The target is S100 calcium binding protein, beta (neural), from Cichlidae.

Target sequence: MMTDLETSMATIIAVFQKYSEREGDKHKLKKGELKDLLHDELPDLMASVNDQAALDSLMESLDTDGDAECNFQEFMAFIATVTVCCHEFFKDEHE

Starting nanobody, numbered sequentially along the chain: QVQLVETGGGLVQTGGSLRLSCKASGRSFHIYIAGWFRQAPGKERDFVAKINWGSGSTTYADSVKGRFTISRDNASNMVYLLMNNLKPEDTAVYYCAAIVLPLGASLEDLVKKYWGQGTQVTVSS

Structure prediction before any mutation:
């Protein structure tokens, strides 16, 4: 039986795979796949980066090894960074 | 660096209204989420309202629903809190907060949270 945390982890993995499996290396996100993932899965964040310079900067930050692709480790670091930064906003919505 | 500055606090009678403003200023940033928090004497800081910058979608604490309205002006990087039907329980220091994406940030600094210095709201009976 999976706990809520285990289910959340499996969901994050499944989301990454949904986009990474489209073309080429099925274990990495190309720039276009990453853009699609952000648009479909994090639409409020994507809407906030509404000019090309902001979007390019974000995508360059995620591509830490410079191969023009985002691996799962880079993706997880991004999710962690956003979660930590937004933690007080997410928690306080229920109070 | 991004700086948040609140204005509009003050003394108001029960049942009255106030409008708080928050100006976000700085070089090369985009706001992701903005919001208001408040801290009454001897209490922890509490969530009041937030707005998702792109979509405009809003969320409110139960204690202020129907009385407070958060809004923003994308062009001026302003966040507002209209507070109607104020009660003595609303007395607090109100803080503006924003989650921003600084342009050119490393992965570790992709998003950053900033707080204002706070503005006092006092609701008298």
């Amino acid at each position: 039986m999976m706990t809520d945390l285990e289910t959340s982890m499996a969901t994050i993995i499944a989301v990454f795979q949904k986009y990474s499996e489209r073309e080429g290396d099925k274990h990495k996100l190309k720039k276009g796949e990453l853009k699609d993932l952000l648009h479909d899965e994090l639409p409020d964040l994507m809407a906030s980066v509404n000019d090309q310079a902001a979007l390019d900067s974000l995508m360059e930050s995620l591509d830490t090894d410079g191969d023009a692709e985002c691996n799962f480790q880079e993706f997880m670091a991004f999710i962690a960074t956003v979660t930590v930064c937004c933690h007080e906003f997410f928690k306080d919505e229920h109070e | 660096q991004v700086q948040l500055v609140e204005t509009g606090g003050g003394l108001v009678q029960t049942g009255g209204s106030l409008r708080l403003s928050c100006k976000a200023s700085g070089r090369s940033f985009h706001i992701y989420i903005a919001g208001w928090f408040r801290q009454a004497p001897g209490k922890e800081r509490d969530f009041v309202a937030k707005i998702n910058w792109g979509s405009g979608s809003t969320t409110y604490a139960d204690s202020v629903k129907g009385r407070f309205t958060i809004s923003r002006d994308n062009a001026s990087n302003m966040v507002y809190l209209l507070m109607n039907n104020l009660k003595p329980e609303d007395t607090a220091v109100y803080y503006c907060a924003a989650i921003v994406l600084p342009l050119g940030a490393s992965l570790e600094d992709l998003v950053k949270k900033y707080w204002g210095q706070g503005t006092q709201v006092t609701v008298s009976s």

All structures and effects on binding here are presumably sensible estimates from a structure prediction model, and none has been measured.

The first variant makes the replacements A34H, G104F and E108R in the binder, and computed binding goes down sharply. In the parent, here the starting design, the backbone of G104 in CDR3 hydrogen-bonds to target S57, while A34 and E108 only graze the target. A phenylalanine may crowd the close approach that glycine allows, but the model finds no reliable pose, so the cause stays open.

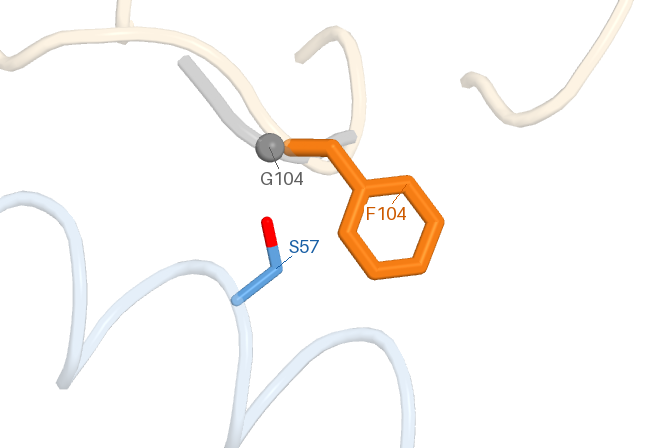
G104F near target S57, with the old side chain in gray, the new one in orange and target residues in blue. The close-ups each come from a single predicted structure, whose polar contacts are dashed; the description keeps to bonds found in a majority of the models.

With Y32F, I99T and V111N, the nanobody is far less likely to bind, by the model. The parent's Y32, in CDR1, rests on target D44, L45 and C86. In CDR3, I99 covers target C85, C86 and F89, and V111 meets target T81 and C85. The variant has no dependable pose. Polar threonine and asparagine plausibly suit this largely nonpolar surface poorly, though Y32 loses its hydroxyl at the same time.

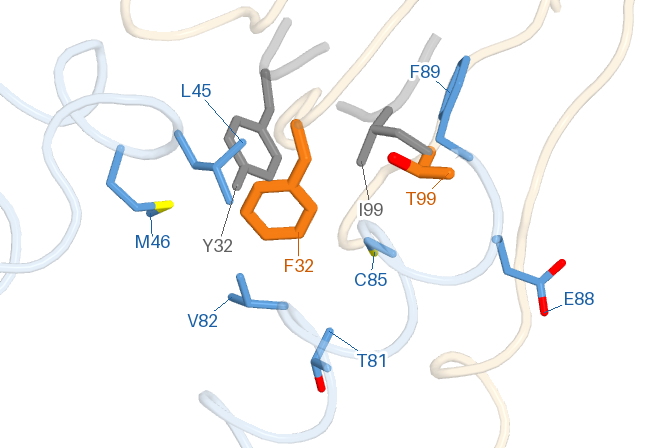
Y32F and I99T, with target residues including L45, V82, C85 and F89.

Combining G35E, N52R and A105H gives a much poorer predicted binder. The parent's G35 lies just within reach of target F89, N52 in CDR2 hydrogen-bonds to target D44, and the backbone of A105 bonds to target S61. Arginine might pair with the aspartate, but glutamate brings charge and bulk toward an aromatic ring. Without a credible pose, these effects cannot be separated.

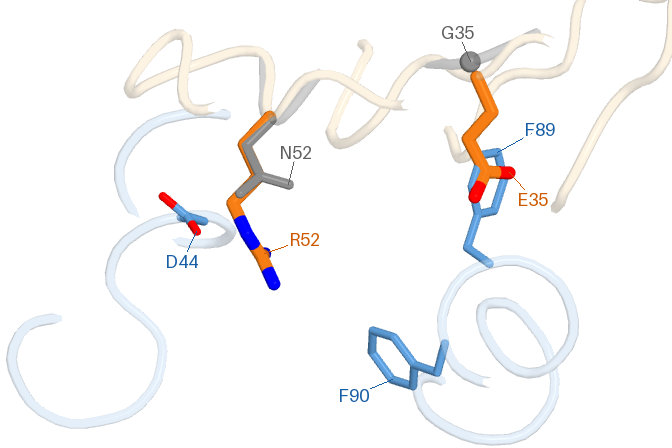
N52R and G35E laid onto the parent's pose, with target D44, F89 and F90.

I33M, G54F and A105N leave computed binding about level. Methionine, also nonpolar, keeps the isoleucine's contact with target F89, and F54 lies against target A47 and S48, which glycine hardly reached. Position 105 loses its backbone bond to target S61, while binder G104 switches its own from target S57 to S61. Binder H30 and W115 lose packing. Gains and losses may cancel, and the parent stays.

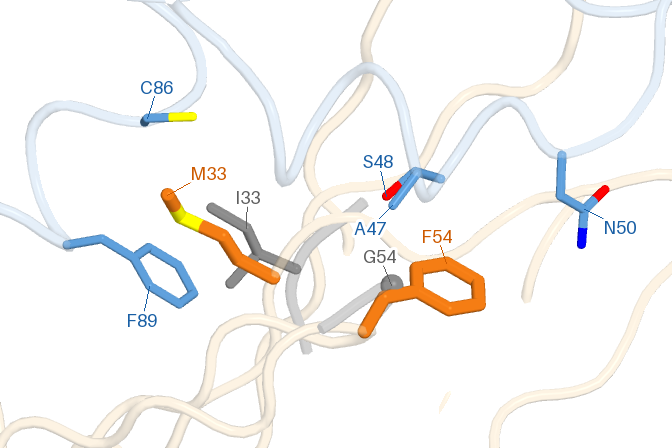
I33M and G54F, with target residues including A47, S48 and F89.

Next come K50E, L101V and A105L, and computed binding falls steeply, with no trustworthy pose. The parent's K50 lies along target F89 and forms a salt bridge with target E93, so a glutamate would turn attraction into repulsion. Valine also shortens the side chain that reached target L45 and V49 from position 101. Either could explain the drop, as could leucine's added bulk near target S61.

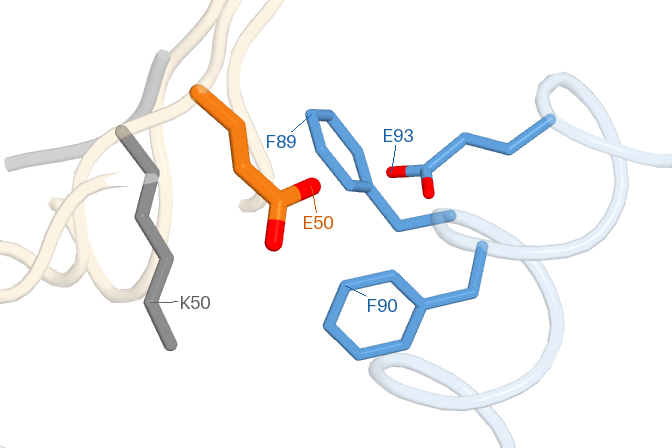
K50E, with target F89, F90 and E93.

The variant carrying H30I, Y32E and N52D is a far poorer predicted binder. The parent's H30 touches target A54, and both Y32 and N52 contact target D44. The model cannot place the variant with confidence, but the chemistry suggests a reason: it brings carboxylates toward that aspartate and strips an aromatic ring from target L45 and C86.

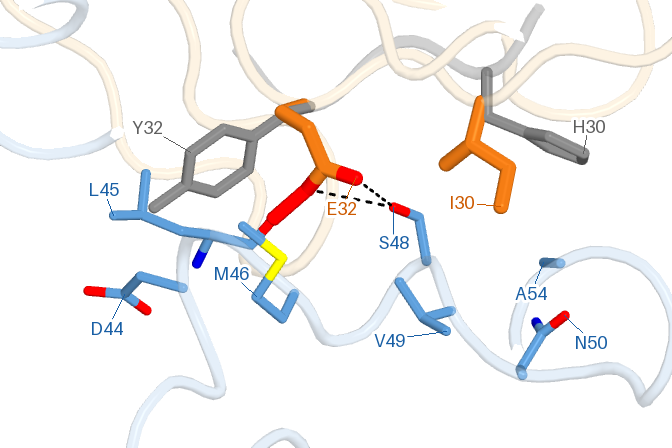
Y32E and H30I, with target residues including D44, L45 and A54.

G35L with N52R makes the nanobody less likely to bind, by the model, and again the pose is uncertain. Leucine avoids placing a charge near target F89, but it may be too large for a site that held glycine. Since N52R accompanies both replacements of G35 so far, the loss of the asparagine's bond to target D44 is another possible explanation.

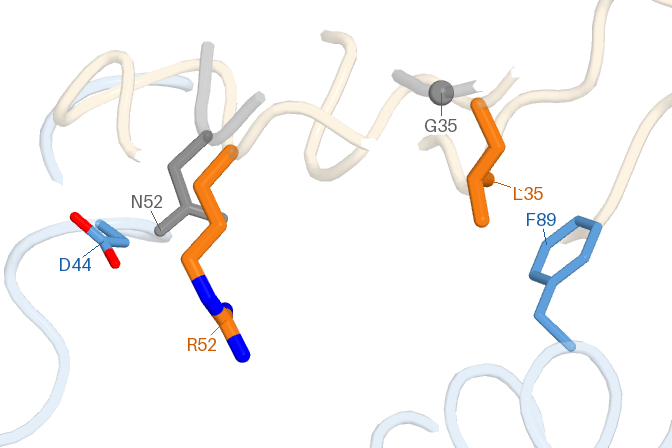
N52R and G35L, with target D44 and F89.

Computed binding holds roughly steady with N52Y, S106V and K113A. Y52 still sits against target D44, though without the hydrogen bond. V106 gives up serine's faint contact with target S61, and A113 loses lysine's salt bridge to target E88. Neither the hydrogen bond nor the salt bridge appears essential, and position 52 can evidently hold a large side chain. The parent is kept.

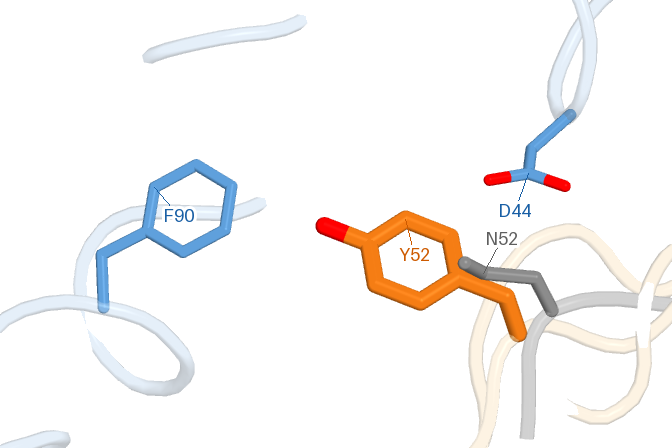
N52Y, with target D44 and F90.

Y32W, L107I and K113L yield about as good a predicted binder as the parent. Tryptophan keeps the tyrosine's contacts and extends to target V82. I107 only skims the surface where leucine packed on target T64 and A77, and L113 trades the salt bridge for packing on target E88 and F89. Binder S55, V111 and W115 also lose contacts, perhaps offsetting the broader ring. None of these replacements is carried forward.

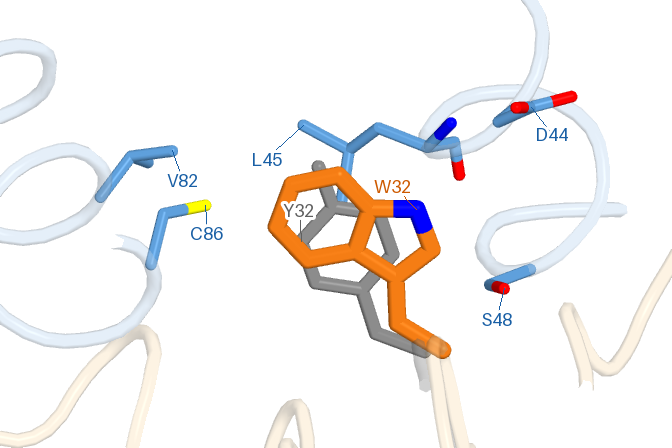
Y32W, with target residues including L45, V82 and C86.

With S55R and K113Y, computed binding goes up. In CDR2, serine's hydrogen bond to target D44 becomes an arginine salt bridge, with packing against target P43 and D44. Y113 gives up lysine's salt bridge but spreads over target E88, F89 and D92 and hydrogen-bonds to D92. Alanine and leucine did not offer this pairing of a broad ring with a polar tip.

Binder W115 also gains contact with target D92. There are apparent costs: binder N52 and G104 lose their hydrogen bonds to target D44 and S57, and binder E44 comes near the like-charged target E95. The two replacements share the credit, and this variant becomes the parent.

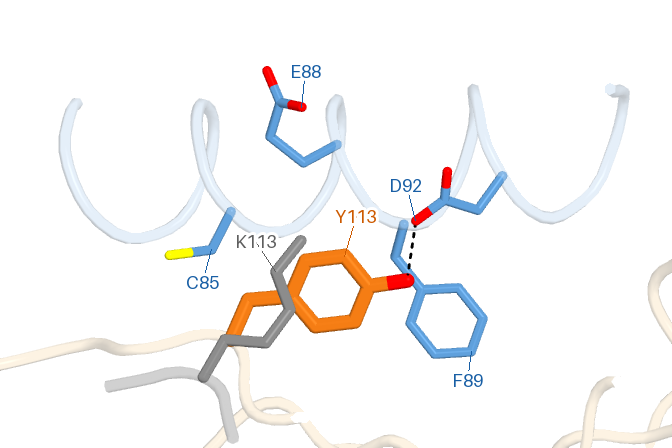
K113Y, with target C85, E88, F89 and D92.

Adding I33H and N52K to this parent produces a much poorer predicted binder. H33 still meets target F89, and K52 gains a salt bridge to target D44. However, binder Y32 loses target C86, and Y113 loses its bond to target D92. Histidine may be a poor substitute for a nonpolar side chain here, and a new salt bridge does not guarantee a predicted gain.

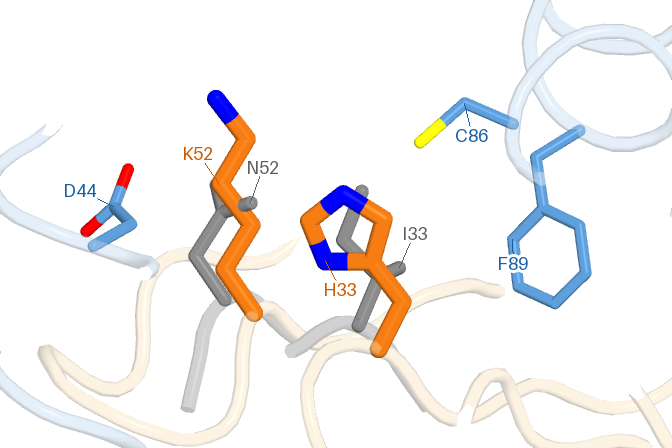
I33H and N52K, with target D44, C86 and F89.

When I33H and N52K are joined by L107I, computed binding goes down relative to the parent, though less steeply. H33 now only brushes target F89, K52 touches target D44 without a salt bridge, and binder Y32 again loses target C86. I107 leaves target F78, which the parent's leucine contacts, for target L62, T64 and E74, while keeping A77. The contacts do not explain the milder decline.

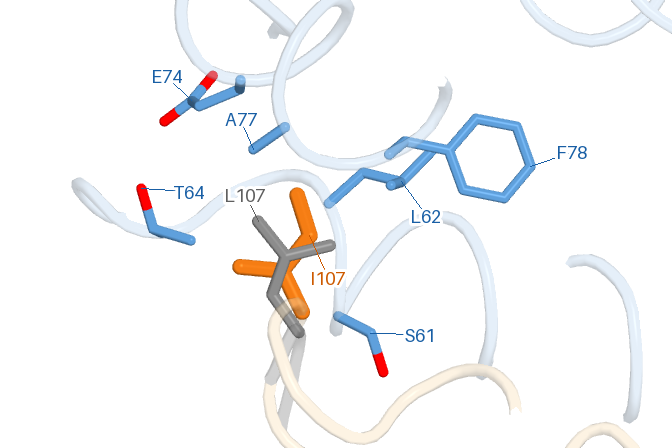
L107I, with target residues including L62, T64, E74, A77 and F78.

Y32I, G35M and G104N leave the nanobody far less likely to bind, by the model, and without a settled pose. Isoleucine removes the ring over target L45 and C86. The other replacements add side chains to glycines near target F89 and target S57 and S61. Every variant that has replaced either glycine has fared poorly, which suggests limited room, although other replacements were always present.

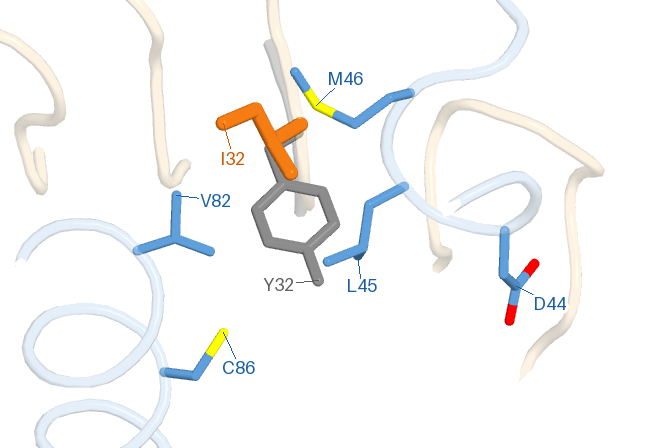
Y32I, with target residues including D44, L45 and C86.

Pairing H30S with L107I lowers computed binding. The parent's H30 packs on target V49, whereas the smaller serine makes only glancing contact with target S48 and A54. I107 again lacks target F78, and binder Y32 loses target C86. Thinner nonpolar packing is a plausible cause, but it cannot be assigned to either replacement alone.

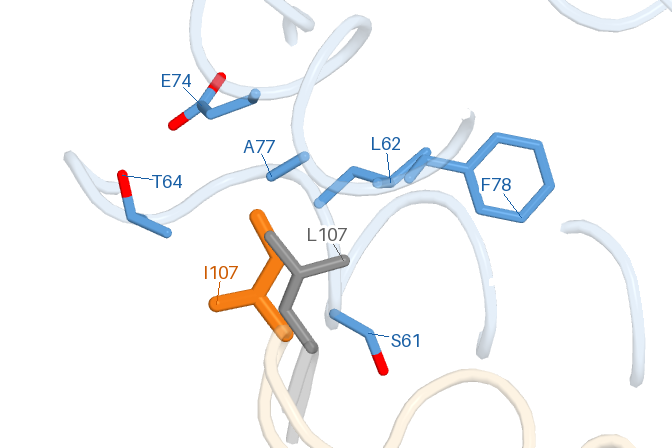
L107I, with target residues including L62, T64, A77 and F78.

H30S together with I33H makes a far poorer predicted binder. S30 hydrogen-bonds to the backbone of target S48, and H33 stays on target F89. Elsewhere, binder Y32 loses target C86, L107 loses target F78, and Y113 loses its bond to target D92. All variants containing I33H have declined and lost the contact with C86, which casts suspicion on the histidine without isolating it.

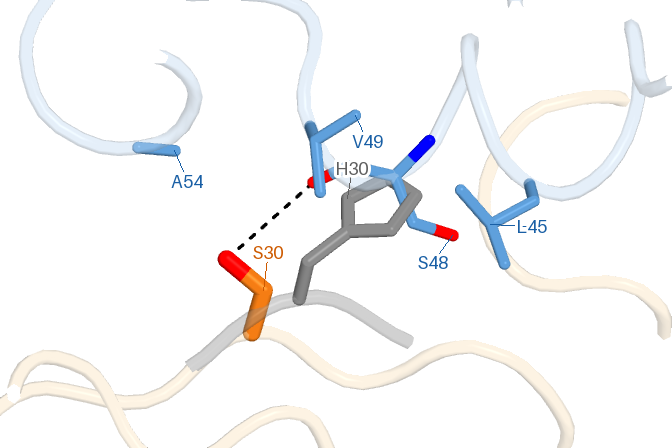
H30S, with target L45, S48, V49 and A54.

With H30S, P102L and E108P, computed binding rises. S30 only lightly touches target L45, S48 and V49, so the histidine's packing appears dispensable. Positions 102 and 108 make no steady target contact before or after, while the backbone of binder G54 gains a hydrogen bond to target D44. Direct contacts explain little of the gain. Removing one proline and adding another may reshape CDR3, and losing a glutamate may help against an acidic target. All three replacements are kept.

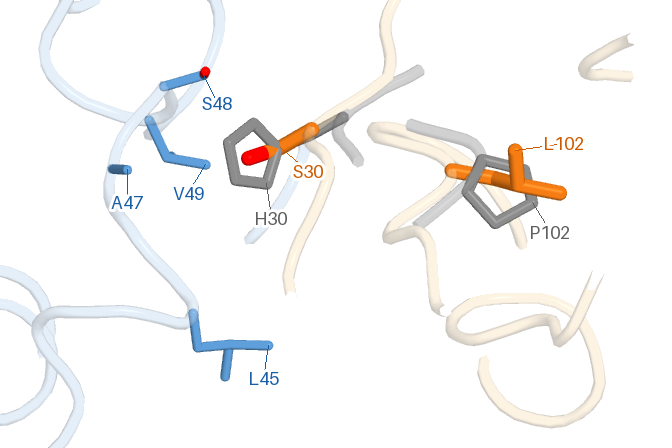
H30S and P102L, with target L45, A47, S48 and V49.

This last variant is the best overall. It carries H30S, S55R, P102L, E108P and K113Y, has a confidently modelled interface, and is a far better predicted binder than the starting design.

Final sequence: QVQLVETGGGLVQTGGSLRLSCKASGRSFSIYIAGWFRQAPGKERDFVAKINWGRGSTTYADSVKGRFTISRDNASNMVYLLMNNLKPEDTAVYYCAAIVLLLGASLPDLVKYYWGQGTQVTVSS

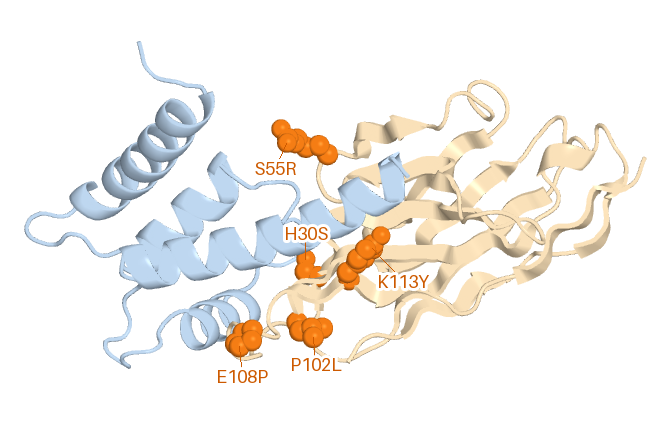
The whole final complex, with the target in pale blue, the binder in pale orange and side chains that differ from the start as orange spheres.

The predictions favor a binder that covers the target's nonpolar surface. An aromatic residue at binder position 32 lies over target L45, V82 and C86, and nonpolar side chains at 33 and 99 meet target F89. Binder L101 and L103 reach target L45, V49 and A54, while L107, L110 and V111 cover the patch around target L58, F78, T81 and C85. The backbone of binder G104 and A105 bonds to target S61.

Along the acidic margins, the model favors positive charges and hydrogen-bond donors: binder K50 for target E93, R55 for target D44, and Y113 for target D92, with its ring against F89. Since replacements always came in groups, the cautions are inferences. The predictions argue against acidic residues at binder positions 32, 50 and 52, histidine at 33, polar residues at 99 and 111, and added bulk at G35 and G104. They give no support to arginine or lysine at 52, despite the neighboring target aspartate.